# An antibody Fv against a ParE-like toxin domain

The binder covered an edge strand and two neighbouring helices near the amino terminus of its target, a ParE-like toxin domain from a type II bacterial toxin-antitoxin system. This surface offered exposed backbone, a hydrophobic patch and many lysines. All structures and outcomes below were computed, not measured.

Target: MKIYQSSLFEKKVKKMTKAEKEALDREVKNIAENPNIGEEKKGDLKGVFVHKFKLKTNLYLLAYRRADKDLELVMIGSHENYYRDLKSYLKSK

Starting Fv: VH: QVQLVQSGAEVKKPGSSVKVSCKASGYSFNYYSISWVRQAPGQGLEYLGIILITLDAFNYNEKFKGRVTITADKSTSTAYMELSSLRSEDTAVYYCARPPTFEDEDFTAMAVWGQGTMVTVSS VL: DVVMTQSPLSLPVTLGQPASISCRSSQSLLDDDGDTSLYWFQQRPGQSPRRLIYEASNRDSGVPDRFSGSGSGTDFTLKISRVEAEDVGVYYCMQDLLRPQTFGQGTKLEIK

Backbone model:
């Protein structure tokens, strides 16, 4: 399984601390082992899965898609305005 | 001290592959990305791809669709770029580059460059 | 892809005089955090590129203060207040907001 990342995802991750990157790595591995762990969204986001996880006191939402046997990491962020930003990003693509 | 040391120059025939190495030292290799860029003789700089080593996650320039493979070996702190189906147009110097390791600047791009690897593709 | 356009492509300068290099992007380089993903590199003859400016205006450590970057949005400038012989080389702007990373064509700086 190859793991690809969007520009939006990469931009956010490169500003994370080492501890946050380590926690994210564990969650990405969990998704790779079971791609159905996230909640599949409906409507405009159909085909997009969102996996929620907590890091210290913050709730993170990780949006991903499956492409055949591979995984695309689309967006990561907090709960506030997350789905509005995700819809906007995907509409522009 | 040199922090990114690339493998030596290579001469290749069209249709073959080349694998360039980039050995990192002096920092926590796993937490930072490695970018690959090339420069044909007398030409500008061209992005090939990037690996985020922490996640083993990739982005490739679609121009090279399917010909570029970037990997990393965490145990040796070495990144690799392999270019397949070589053409004469692939004759270039190939560079690896990384962000700075200073915490307040480590999100910025391409602060440190390897010395470059000349790849010559000729019959 | 984000297109980066440099001007001029060739820049002959008298030693000790100022130089100015323009870079224009096909879209804004401002990210959601308020950072501008614009970079300047210098490549001296026969050498690897060296980063001069990160995030549009921040000078890297060890870069002489005669180099300065400015601009925002889509229009950016690298200035050299007094050109020295060691400044001969090719200068590239680059954007890192979107993949693929893209470079300007390069500006070759020469002493008249």

H: and L: mark the binder's heavy and light chains; unprefixed residues belong to the target. Numbering is sequential along each chain. Each trial modified the best design so far, called the reference, and was compared with it.

## 1. H:Leu55Trp + L:Leu98Ile

Checked in silico, H:Leu55Trp + L:Leu98Ile looked like a downgrade. In CDR-H2, H:Leu55 had rested against Phe9, Leu24 and Asp25, while L:Leu98 in CDR-L3 only grazed Ser7. The indole may have fitted that largely hydrophobic patch poorly, but the variant could not be placed reliably.

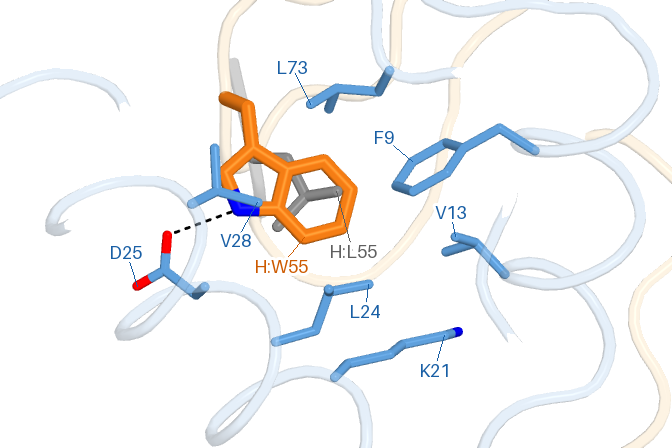
H:Leu55Trp, with the old side chain gray, the new one orange, and target residues including Phe9, Leu24 and Asp25 blue. In every panel, a dashed line is a polar contact in that particular model; the text counts only contacts that most of the models share.

## 2. H:Tyr31Gln + H:Leu55Asn

Modelling placed H:Tyr31Gln + H:Leu55Asn below the reference. In CDR-H1, H:Tyr31 had lain against Lys18 and Glu22, with a hydrogen bond to Glu22 and a backbone hydrogen bond to Lys21. Both replacements exchanged packing surfaces for polar amides, a plausible cost, although the new geometry was uncertain.

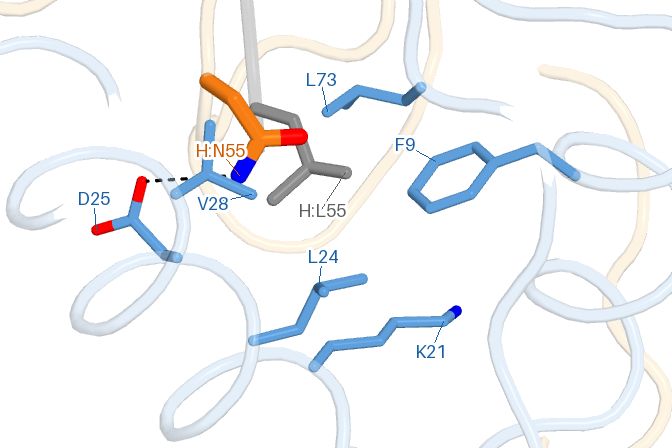
H:Leu55Asn near Phe9, Leu24 and Asp25.

## 3. H:Thr54Asp + H:Leu55Trp

With H:Thr54Asp + H:Leu55Trp, predicted binding got worse. H:Thr54 had touched Lys21, with which an aspartate might pair, though acidic Asp25 also lay nearby. No dependable complex emerged, and the effects of charge and bulk could not be separated.

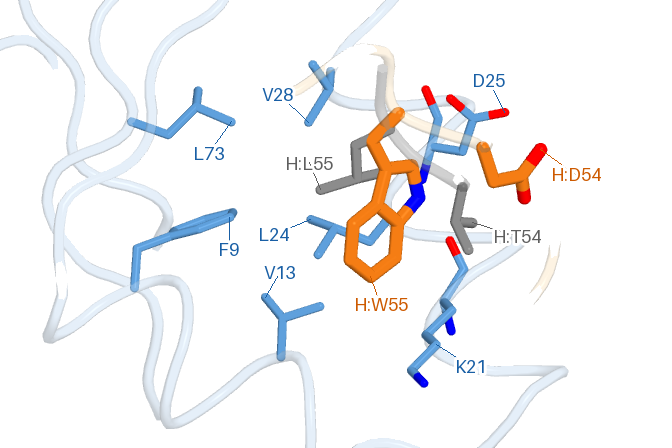
H:Thr54Asp + H:Leu55Trp laid onto the earlier pose, near Phe9, Lys21, Leu24 and Asp25.

## 4. H:Phe102Ala

H:Phe102Ala was predicted to bind more strongly than the reference and was carried forward. Neither side chain at this CDR-H3 position kept a lasting contact with the target, so the contacts did not explain the gain. Removing the ring may have let the loop settle more easily.

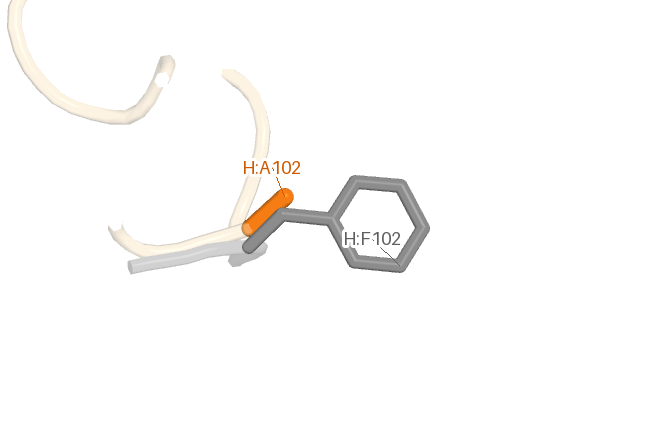
H:Phe102Ala, with no target residue close enough to draw.

## 5. H:Ala57Gln + H:Phe107Trp + L:Asp31Glu

After H:Ala57Gln + H:Phe107Trp + L:Asp31Glu, modelled binding moved sharply downward. H:Ala57 had sat against Ile3 and Gln5, and H:Phe107 against Lys14 and Lys15. In CDR-L1, L:Asp31 had touched Lys11 and formed a salt bridge with Lys15. All three side chains grew, suggesting crowding, but no trustworthy structure showed where.

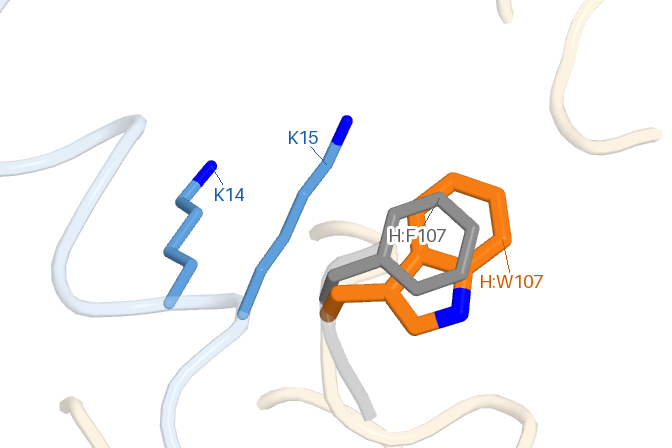
H:Phe107Trp laid onto the earlier pose, beside Lys14 and Lys15.

## 6. H:Tyr32Trp

Placed in the reference, H:Tyr32Trp shifted predicted binding very unfavorably. This CDR-H1 tyrosine had only brushed Lys18, too little to explain the loss, and the variant's position was unresolved. The larger ring may have disturbed the loop carrying H:Tyr31.

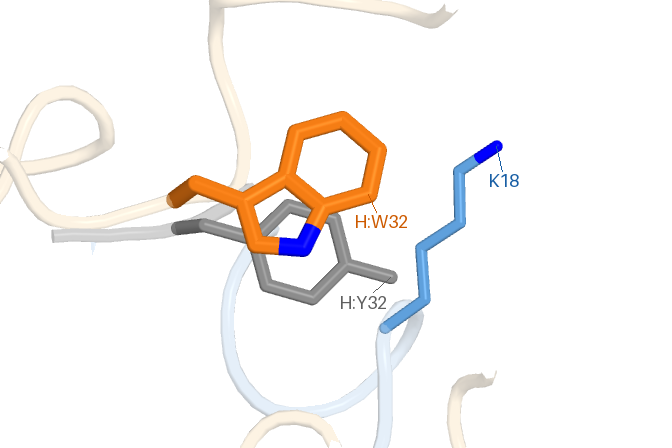
H:Tyr32Trp beside Lys18.

## 7. H:Ala57Tyr

In silico, H:Ala57Tyr looked like a severe downgrade. The alanine had nestled against Ile3 and Gln5, where CDR-H2 ran alongside the target strand. No convincing arrangement was found for tyrosine. As with the glutamine in trial 5, lack of room was a plausible reason.

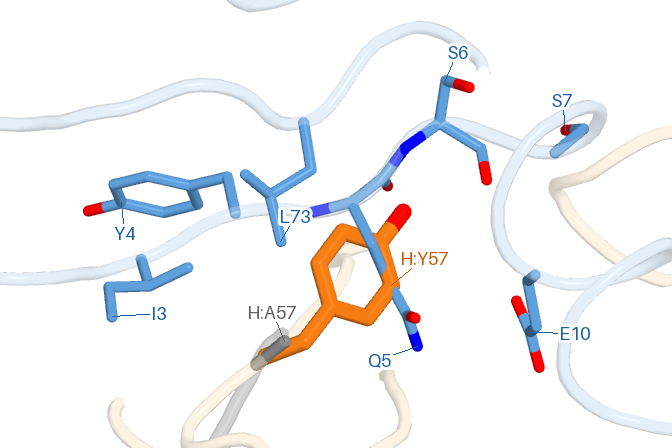
H:Ala57Tyr laid onto the earlier pose, near Ile3, Tyr4 and Gln5.

## 8. H:Ala102Ser + H:Phe107Tyr

The calculation put H:Ala102Ser + H:Phe107Tyr level with the reference, which was retained. H:Ser102, like alanine, found no steady partner. H:Tyr107 preserved the CDR-H3 packing against Lys14 and Lys15, presumably because either ring can lie along a lysine's methylene groups. L:Asp33 gained packing against Lys15 without evident benefit.

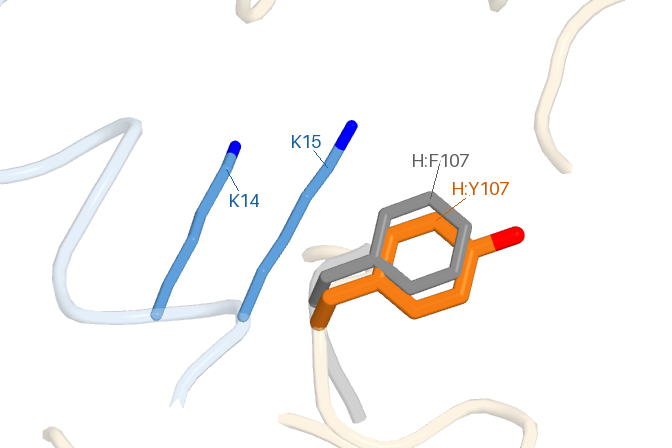
H:Phe107Tyr beside Lys14 and Lys15.

## 9. H:Asn59Ser

With H:Asn59Ser, predicted binding stayed where it was, and the reference stood. The CDR-H2 asparagine had hydrogen-bonded to the backbone of Gln5, whereas the shorter serine simply touched that residue. Elsewhere, L:Asp33 gained packing against Lys15 and L:Arg99 lost a backbone hydrogen bond to Ser7. These changes were apparently minor or offsetting.

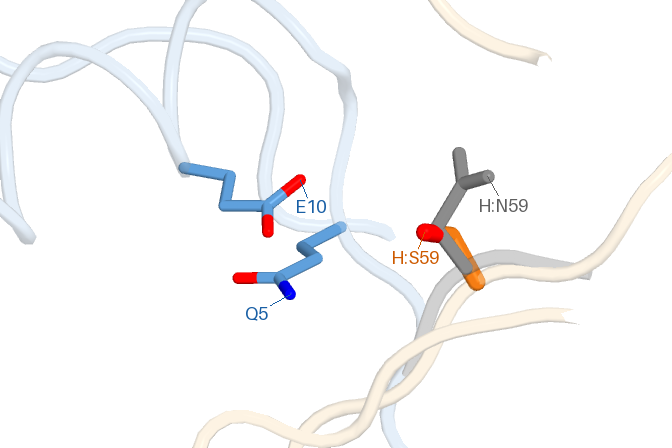
H:Asn59Ser near Gln5 and Glu10.

## 10. H:Leu55Tyr

H:Leu55Tyr was predicted to bind far more weakly than the reference. Leucine's fit against Phe9, Leu24 and Asp25 gave way to an ill-defined complex. This trial isolated the position and, with the tryptophan and asparagine variants, suggested that the patch required both a nonpolar surface and a compact aliphatic shape.

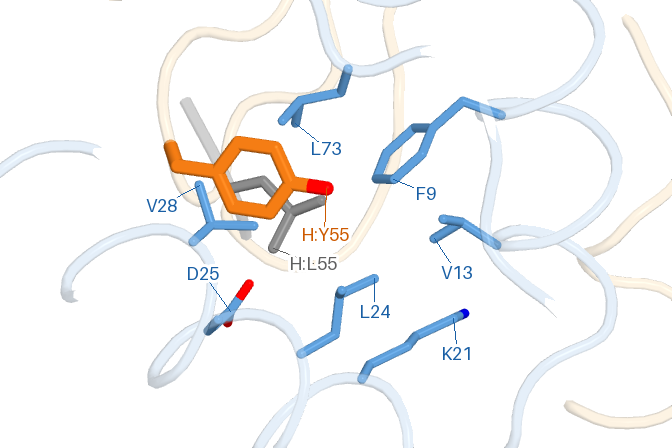
H:Leu55Tyr near Phe9, Val13, Leu24 and Asp25.

## 11. H:Tyr31Phe + H:Ile50Leu + H:Asp56Asn

Computed binding moved downward after H:Tyr31Phe + H:Ile50Leu + H:Asp56Asn. Phenylalanine lacked the hydroxyl that probably linked H:Tyr31 to Glu22. In CDR-H2, H:Ile50 had leaned on Glu10, and H:Asp56 had scarcely reached Ile3. The variant's placement was uncertain, and none of these conservative replacements could be singled out.

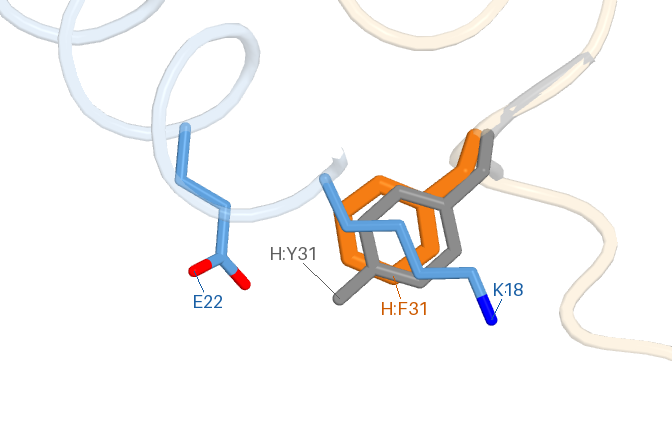
H:Tyr31Phe beside Lys18 and Glu22.

## 12. H:Leu55Phe + L:Arg99Ser

Introduced into the reference, H:Leu55Phe + L:Arg99Ser shifted expected binding strongly for the worse. Another ring replaced the leucine facing Phe9 and Leu24. Meanwhile, serine could not reproduce the salt bridge to Glu10 made by L:Arg99, which had also contacted Ser7. Either loss could have mattered, and no reliable complex was obtained.

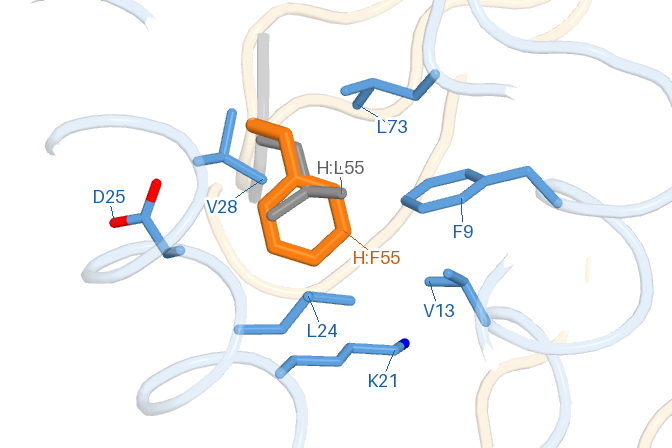
H:Leu55Phe near Phe9, Leu24 and Asp25.

## 13. H:Tyr31Gln + H:Tyr32Leu + H:Phe58Tyr

Examined computationally, H:Tyr31Gln + H:Tyr32Leu + H:Phe58Tyr appeared to be a downgrade. CDR-H1 lost two rings near Lys18, including the one packed against Glu22. H:Phe58 had paired with Ile3 and Gln5 through its backbone, which tyrosine could in principle also do. The new contacts were undetermined, leaving the cause open.

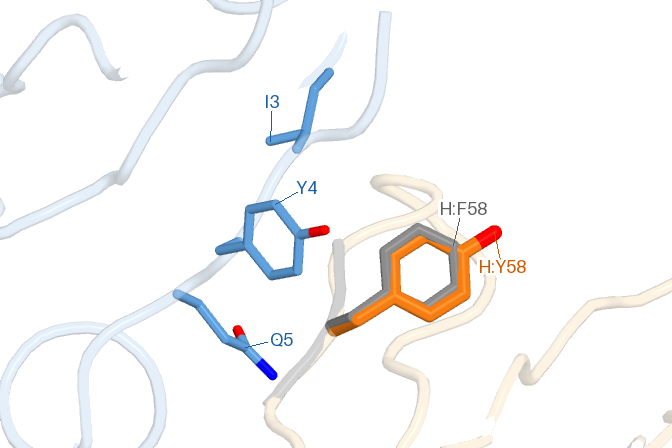
H:Phe58Tyr beside Ile3, Tyr4 and Gln5.

## 14. H:Thr54Ile + H:Phe58Leu + H:Pro99His

Modelling placed H:Thr54Ile + H:Phe58Leu + H:Pro99His far above the reference, and all three were carried forward. Where threonine had touched only Lys21, H:Ile54 also reached Glu22 and Asp25. H:Leu58 kept the backbone pairing with Ile3 and Gln5 and added packing against Tyr4. In CDR-H3, H:His99 made no persistent target contact, nor had the proline.

H:Ala57 gained a backbone hydrogen bond to Gln5 but left Ile3, and H:Phe107 let go of Lys14 and Lys15. Broader aliphatic packing by CDR-H2 was a plausible explanation, although no replacement was tested alone.

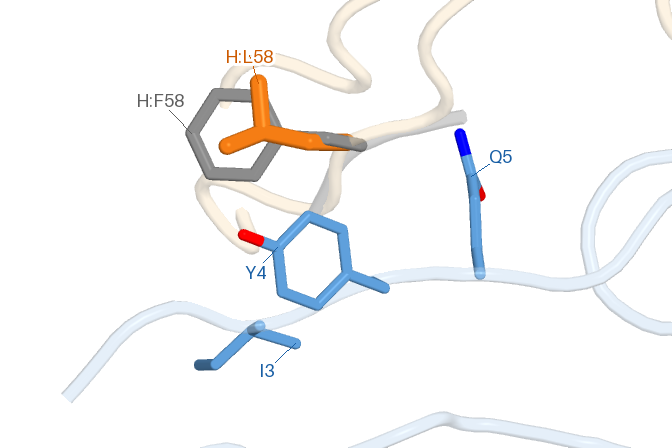
H:Phe58Leu beside Ile3, Tyr4 and Gln5.

## 15. H:Ile54Ser + H:Glu103Asp

With H:Ile54Ser + H:Glu103Asp, predicted binding worsened. Serine exchanged isoleucine's broad packing for a hydrogen bond to Asp25, and neighbouring H:Leu55 lost Phe9 and Leu24. In CDR-H3, H:Asp103 kept the hydrogen bond to the Lys18 backbone and added packing against Thr17 and Lys18. H:Tyr32 and H:Asn59 gained hydrogen bonds to Lys18 and Gln5, respectively. These additions apparently could not repay the lost nonpolar contact.

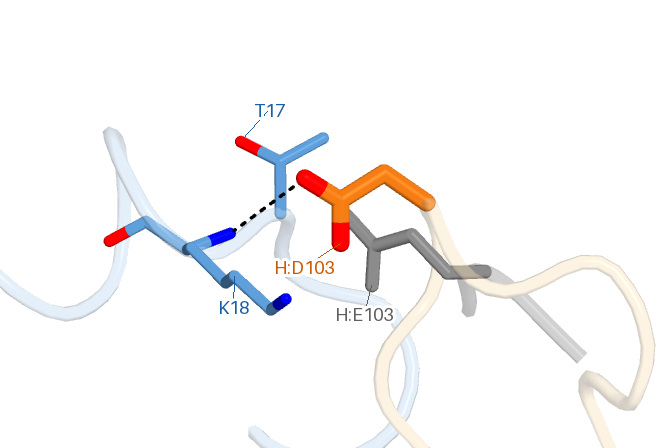
H:Glu103Asp beside Thr17 and Lys18.

## 16. H:Thr108Gly + L:Gln101Arg

H:Thr108Gly + L:Gln101Arg was predicted to bind more strongly than the reference and was kept. Neither original residue had steadily engaged the target. In CDR-H3, H:Gly108 formed a backbone hydrogen bond to Lys14, perhaps aided by glycine's flexibility. In CDR-L3, L:Arg101 formed a salt bridge with Glu10, despite approaching the like charge of Lys14.

Elsewhere, H:Ser28 hydrogen-bonded to Lys18 and H:Asn59 to the Gln5 backbone, while L:Asp32 came near Asp85. The attractions seemingly outweighed the repulsions, with each replacement's share unknown.

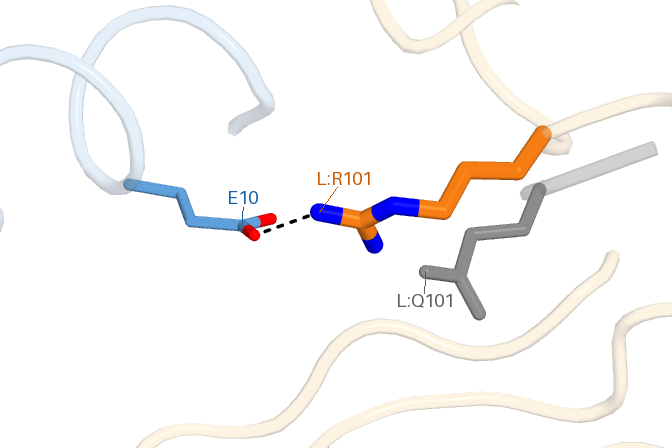
L:Gln101Arg beside Glu10.

## The resulting design and the target's preferences

The best design overall came from trial 16 and carried H:Thr54Ile + H:Phe58Leu + H:Pro99His + H:Phe102Ala + H:Thr108Gly + L:Gln101Arg. Its interface was confidently modelled, and its predicted binding was far better than that of the starting Fv.

Final Fv: VH: QVQLVQSGAEVKKPGSSVKVSCKASGYSFNYYSISWVRQAPGQGLEYLGIILIILDALNYNEKFKGRVTITADKSTSTAYMELSSLRSEDTAVYYCARHPTAEDEDFGAMAVWGQGTMVTVSS VL: DVVMTQSPLSLPVTLGQPASISCRSSQSLLDDDGDTSLYWFQQRPGQSPRRLIYEASNRDSGVPDRFSGSGSGTDFTLKISRVEAEDVGVYYCMQDLLRPRTFGQGTKLEIK

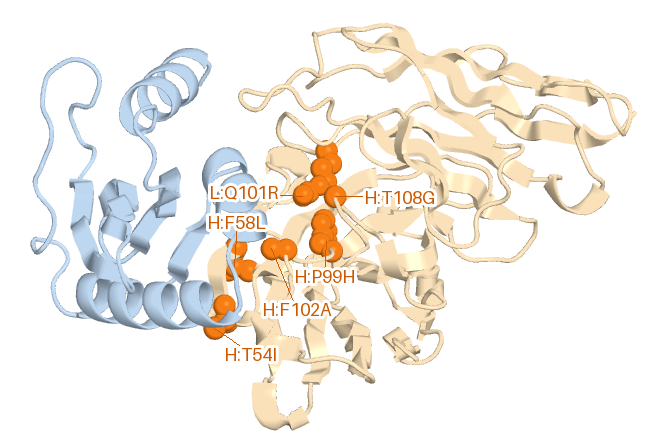
The whole final complex, with the target pale blue, the binder pale orange, and side chains differing from the start as orange spheres.

The predictions favored a CDR-H2 that paired its backbone with Ile3 and Gln5 and presented aliphatic side chains: H:Ile54 along Lys21, Glu22 and Asp25, H:Leu55 against Phe9 and Leu24, a small H:Ala57, and H:Leu58 against Tyr4. Around this core they favored tyrosines at H:31 and H:32, and small residues at H:102 and H:108, whose backbones both bonded to Lys14 in the final model. Light-chain charges completed the interface, with CDR-L1 aspartates facing Lys11 and Lys15, and L:Arg99 and L:Arg101 facing Glu10.

The clearest things to avoid, by the same predictions, were tyrosine at H:55 or H:57, tryptophan at H:32 and phenylalanine at H:102. Combined replacements also argued, less directly, against other rings or asparagine at H:55, small polar residues at H:54, and removal of H:Tyr31.